Editing a nanobody against ferrous iron transport protein A

Target, ferrous iron transport protein A from Bacillaceae: MLYLHELKIGESAQILDLKETHALIQARLHHLGISEACKVCMKNKLPFGGPCMIECGGQCISMRQNDLKAIRVSKI

Starting nanobody, numbered sequentially along the chain: QVQLQESGGGLVQAGGSLRLSCTASGRTSSLNAMGWFRQAPGKEREFVATVDVGFGKTDYADSVKGRFTISRDNAKNTVYLQMNSLKPEDTAVYYCAAGLIAVGRDASFYDYWGQGTQVTVSS

All structures and binding outcomes here are computed predictions, and none comes from an experiment.

1. Problem: Is L100M/V103A, in CDR3, predicted to impair binding of the starting nanobody? Solution: No, it improves predicted binding, and this variant becomes the current lead. Binder L100 packs against L24 and I25 in a target helix; the longer, flexible methionine keeps both and also reaches target H22. Binder V103 touches target L32 and I61, while the smaller alanine keeps only L32. Extra reach or relief of crowding could explain the gain, but the two edits are not tested separately.

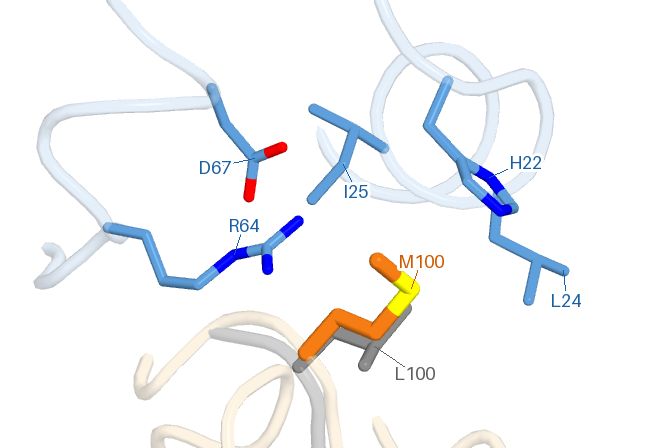
L100M near target H22, L24 and I25, with the old side chain in gray, the new one in orange and target residues in blue. Here and below, any dashes link polar atoms that lie close in one sampled model; the description keeps to bonds found in a majority of the models.

2. Problem: Does the A103D variant show enhanced predicted affinity over the current lead? Solution: No, it is greatly diminished. Binder A103 rests against target L32, and with aspartate there the model finds no reliable binding pose. A charged group is probably costly to bury beside a leucine.

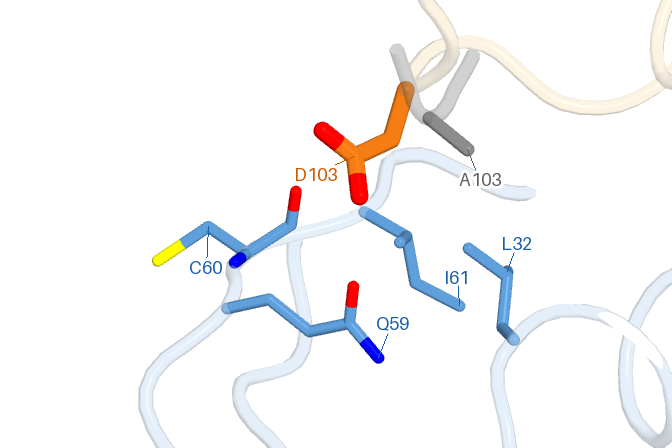
A103D with target L32, Q59, C60 and I61.

3. Problem: Is S29D, in CDR1, expected to hurt or help binding? Solution: Neither, so the current lead stays. Both serine and aspartate only graze R64 in a target loop. Although the charges are opposite, no salt bridge appears, which suggests that this side chain matters little.

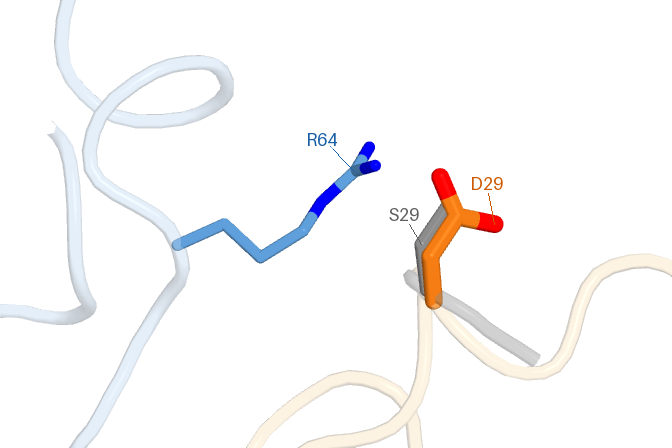
S29D beside target R64.

4. Problem: Would S30R/D52Y make the modelled binding worse or better? Solution: Much worse. In CDR1, binder S30 has only slight contact with target R64, whereas R30 makes a hydrogen bond to it involving backbone. In CDR2, binder D52 hydrogen-bonds to target S62, and Y52 replaces that bond with packing on target M53 and S62. Binder N32 shifts from target M63 to S62, binder F55 loses target S62, and binder M100 loses target H22. The bulky tyrosine may displace its neighbours, though the arginine could share the blame.

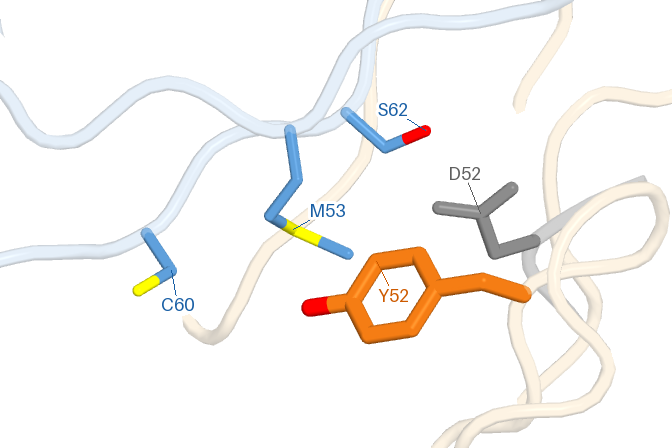
D52Y with target M53, C60 and S62.

5. Problem: Does N32A, in CDR1, impair predicted binding? Solution: Yes, it is impaired. Binder N32 packs against M63 on a target strand, but alanine just brushes target S62. The methyl group appears too short to fill the space, and it cannot form hydrogen bonds as an amide can.

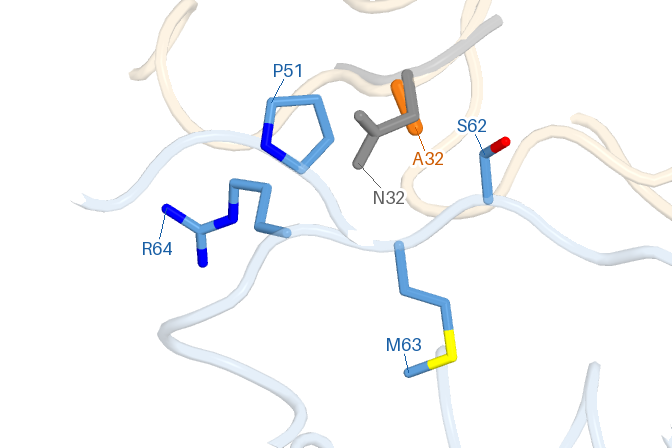
N32A with target P51, S62, M63 and R64.

6. Problem: Does the F55R variant show enhanced computed affinity over the current lead? Solution: No, it falls sharply. Binder F55, in CDR2, covers a broad patch on the target's strands: N44, L46, P51, C52, M53 and S62. With arginine, the nanobody cannot be placed with confidence. This largely nonpolar surface probably suits a flat aromatic ring far better than a flexible, charged chain.

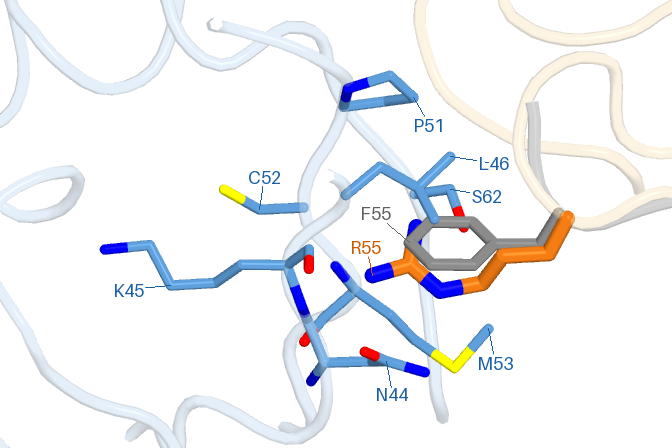
F55R, laid onto the current lead's pose, with target N44, L46, P51, C52, M53 and S62.

7. Problem: Is A103L predicted to hurt or help binding? Solution: It hurts badly. Alanine's contact with target L32 gives way to a complex with no dependable pose. Leucine is nonpolar, so charge cannot be the trouble here. Taken with A103D, this suggests a tight space that accepts alanine or the original valine but nothing longer.

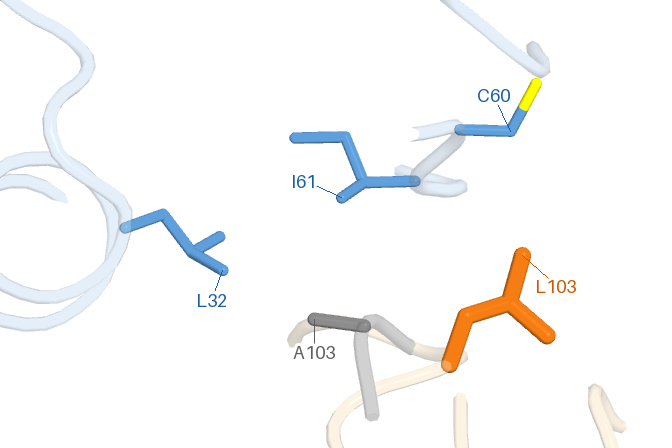
A103L with target L32, C60 and I61.

8. Problem: Would G54F, in CDR2, make predicted binding worse or better? Solution: Far worse. Binder G54 lies at the fringe of target L46 and P51, and the phenylalanine variant has no convincing pose. The ring may not fit, or the loop may need glycine's backbone freedom to present neighbouring F55.

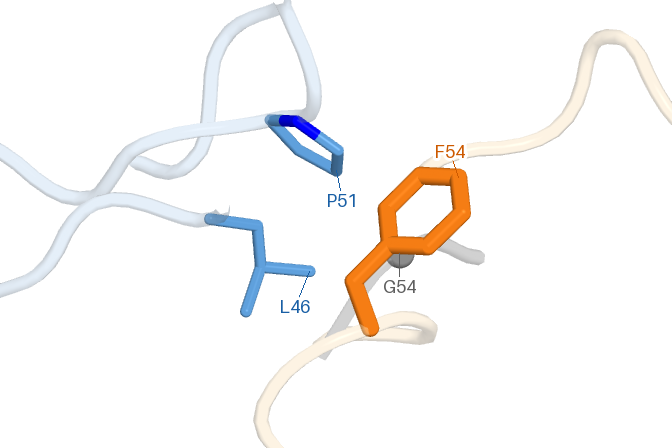
G54F beside target L46 and P51.

9. Problem: Is Y112L, in CDR3, expected to impair binding? Solution: Yes, severely. Binder Y112 makes only glancing contact with target L24, yet leucine leaves the pose uncertain. So light a contact does not explain the loss; the tyrosine may help hold CDR3 in shape.

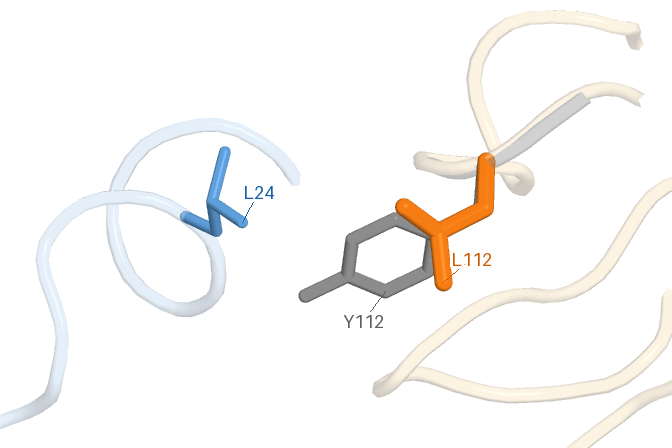
Y112L, laid onto the current lead's pose, beside target L24.

10. Problem: Does the S30E variant show enhanced predicted affinity over the current lead? Solution: No, it is comparable, and the edit is not kept. Glutamate skims target R64 just as serine does. As at binder position 29, an acid near this arginine yields no salt bridge.

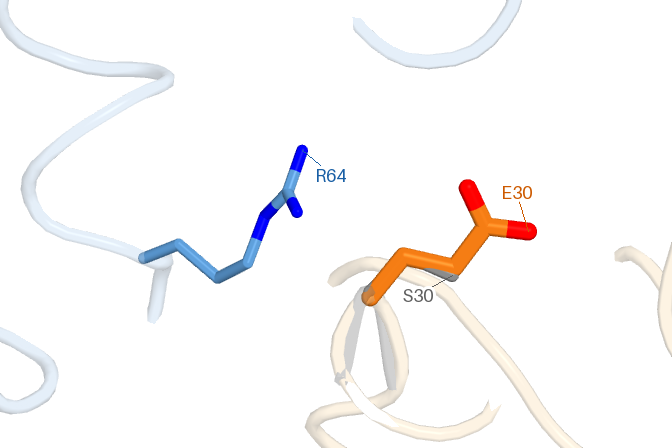
S30E beside target R64.

11. Problem: Does D111M, in CDR3, hurt or help the modelled binding? Solution: It hurts greatly. Binder D111 packs against target L24 and forms a salt bridge with R28 in the same helix. With methionine, no trustworthy pose emerges. A neutral side chain cannot pair with the arginine's charge, so the salt bridge is likely an important anchor.

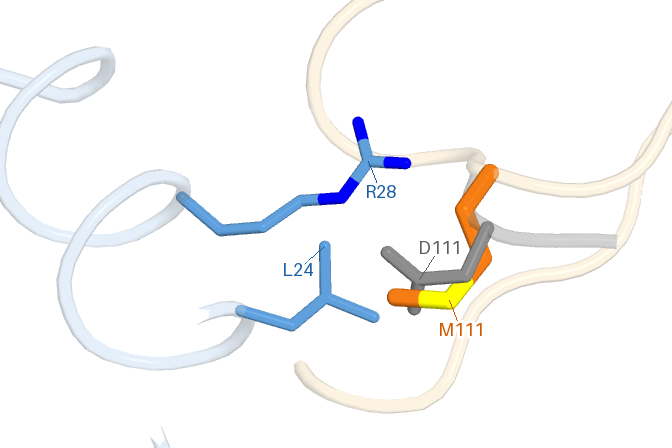
D111M with target L24 and R28.

12. Problem: Would A102Y, in CDR3, make predicted binding worse or better? Solution: Better, and the edit joins L100M/V103A in the current lead. Alanine and tyrosine both make a main-chain hydrogen bond with the main chain of target S62. The new bonds arise in CDR1: binder S29 makes one involving backbone with target R64, and binder N32 bonds to the backbone of target S62. The ring may act indirectly, settling CDR1 against the target.

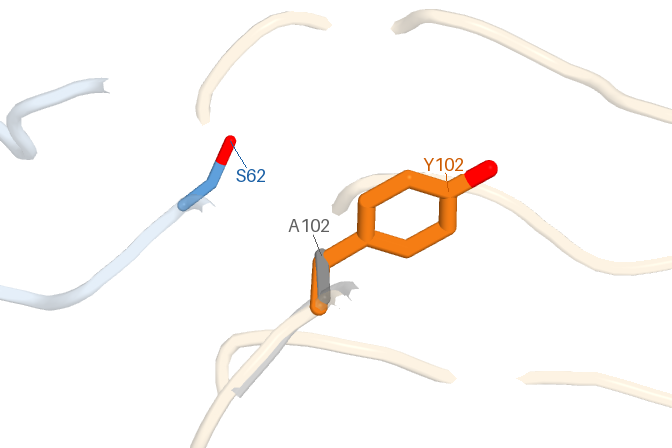
A102Y beside target S62.

13. Problem: Is D52G predicted to impair binding? Solution: Yes, heavily. Binder D52 hydrogen-bonds to target S62, while glycine makes no lasting contact with the target. Binder N32 and Y102 pick up contacts with target S62, but binder D111 loses its packing on target R28. Both replacements tried at position 52 remove the same hydrogen bond, suggesting that it matters and that neighbours cannot make up for it.

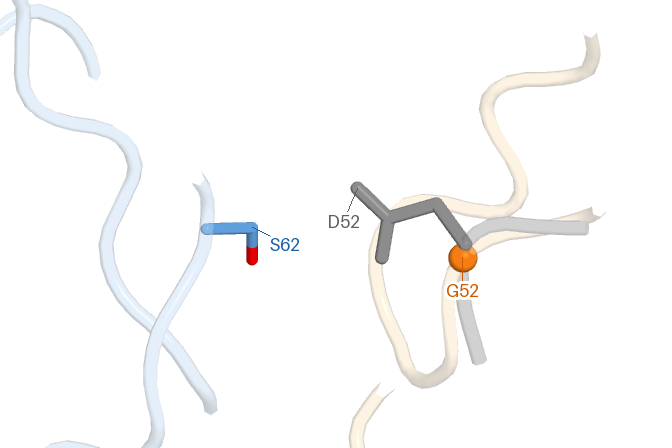
D52G beside target S62.

14. Problem: Does the F109G variant show enhanced computed affinity over the current lead? Solution: No, it is diminished. Binder F109, in CDR3, packs against L32 on the target helix. Glycine gives that up and merely comes close to target R28. Removing the side chain probably leaves the leucine uncovered and may loosen the loop.

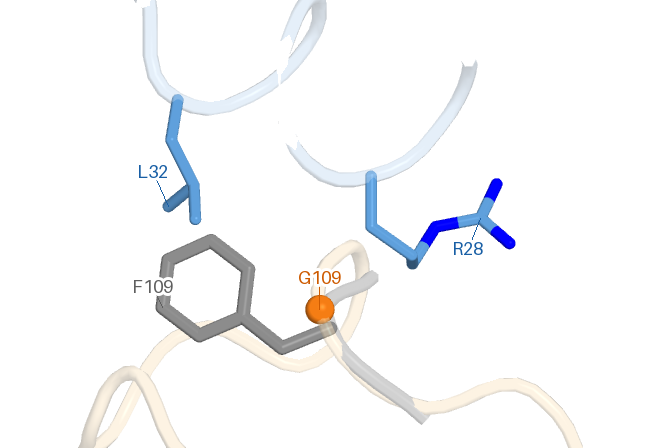
F109G with target R28 and L32.

15. Problem: Is F109L expected to hurt or help binding? Solution: It helps, and the edit is carried into the current lead. Phenylalanine here packs only on target L32, whereas leucine packs on both target H31 and L32. Binder N32 also gains contact with target R64. Read alongside F109G, this suggests that the site needs nonpolar bulk, and that a branched chain fits the helix better than a rigid ring.

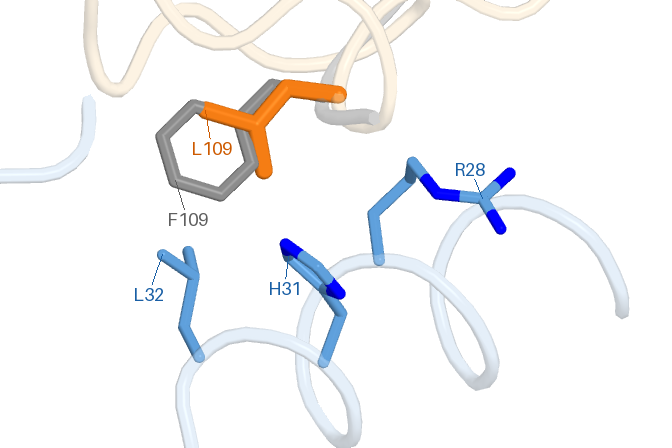
F109L with target R28, H31 and L32.

16. Problem: Would M100T/D111F make the modelled binding worse or better? Solution: Much worse. Binder M100 packs on target H22, L24 and I25, but the shorter threonine only grazes target I25 and S62. Binder F111 loses the aspartate's salt bridge and packing with target R28, and scarcely reaches target L24. In CDR1, S29 and N32 lose their contacts with target R64, and N32 loses its bond to target S62. Either edit could contribute, though D111M shows that replacing the acid can do great harm by itself.

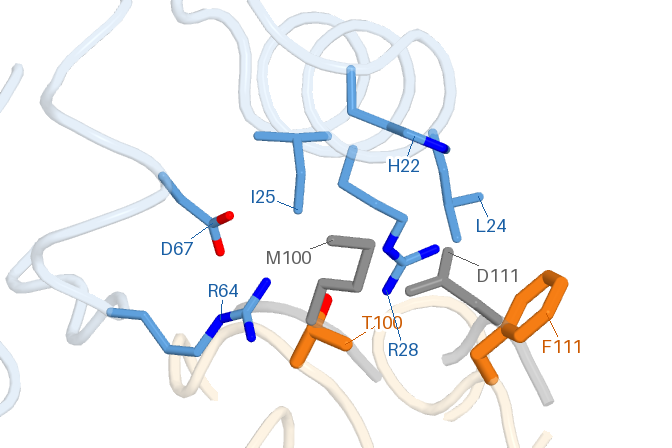
M100T/D111F with target H22, L24, I25 and R28.

17. Problem: Does S30A/I101P impair predicted binding? Solution: Yes, drastically, leaving no reliable pose. Binder S30 has only marginal contact with target R64. Binder I101, in CDR3, bridges I25 and R28 on the target helix and I61 and M63 on a target strand. Proline would reduce that packing and constrain the backbone beside Y102. It is the likelier cause, since position 30 tolerates glutamate, but neither edit is tested alone.

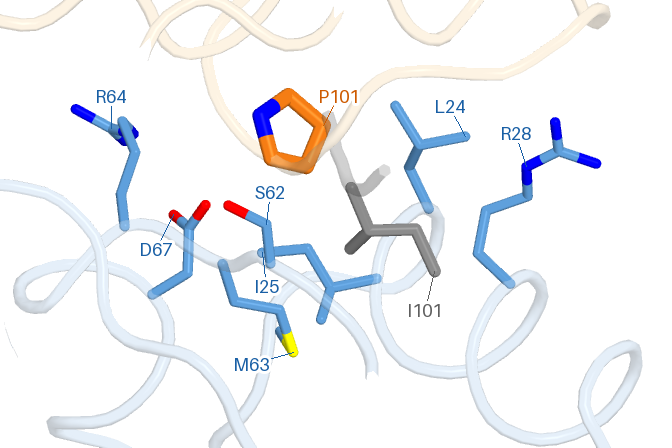
I101P with target I25, R28, S62 and M63.

18. Problem: Does the S108G variant show enhanced predicted affinity over the current lead? Solution: No, it is comparable, so the current lead stays. Binder S108, in CDR3, has a hydrogen bond involving backbone with target R28 and another bond with target H31. Glycine keeps the first, and binder D106 takes over bonding to target H31, which may offset the loss. Binder N32 also loses its packing on target R64, and binder I101 its packing on target I25.

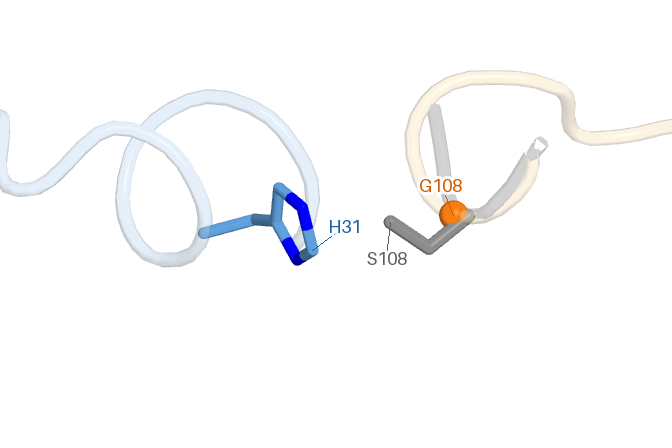
S108G beside target H31.

The best design overall carries L100M/A102Y/V103A/F109L. It has a confidently modelled interface and is predicted to bind far better than the starting nanobody.

Final sequence: QVQLQESGGGLVQAGGSLRLSCTASGRTSSLNAMGWFRQAPGKEREFVATVDVGFGKTDYADSVKGRFTISRDNAKNTVYLQMNSLKPEDTAVYYCAAGMIYAGRDASLYDYWGQGTQVTVSS

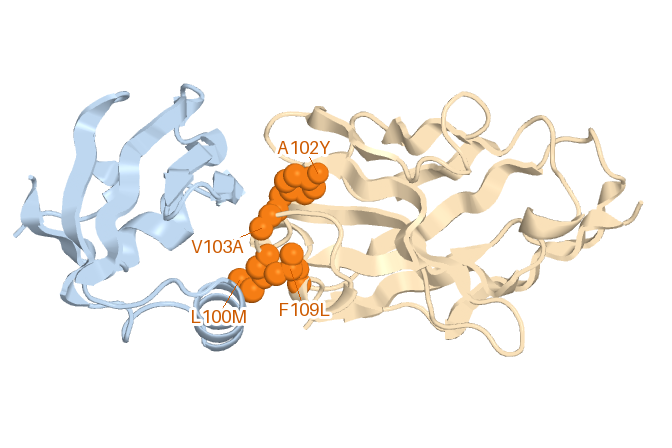
The whole final complex, with the target in pale blue, the binder in pale orange and side chains that differ from the start as orange spheres.

What does this target want from a binder? Along the target helix, the predictions favor fitted nonpolar side chains and one well-placed acid. Binder position 100 carries a long methionine against target H22, L24 and I25, and binder I101 spans helix and strand. Target L32 is best met by a small residue at binder position 103 and a leucine at 109. Binder D111 supplies the salt bridge to target R28, and neighbouring Y112 is worth keeping despite its modest contact.

On the target's strands, the predictions favor an aromatic ring at binder position 55 over the patch around target L46, P51 and M53, with glycine next to it at 54. Target S62 is a hub for hydrogen bonds from the binder's D52, N32 and main chain at 102, where tyrosine does better than alanine.

The predictions disfavor charge at binder position 55, longer side chains at 103, bulk at 54, replacing the acid at 52 or 111, and cutting back 32 to alanine or 109 to glycine. Proline at 101 and threonine at 100 are suspect, though each is seen only with another edit. Acids at binder positions 29 and 30, and glycine at 108, are tolerated but bring no predicted gain.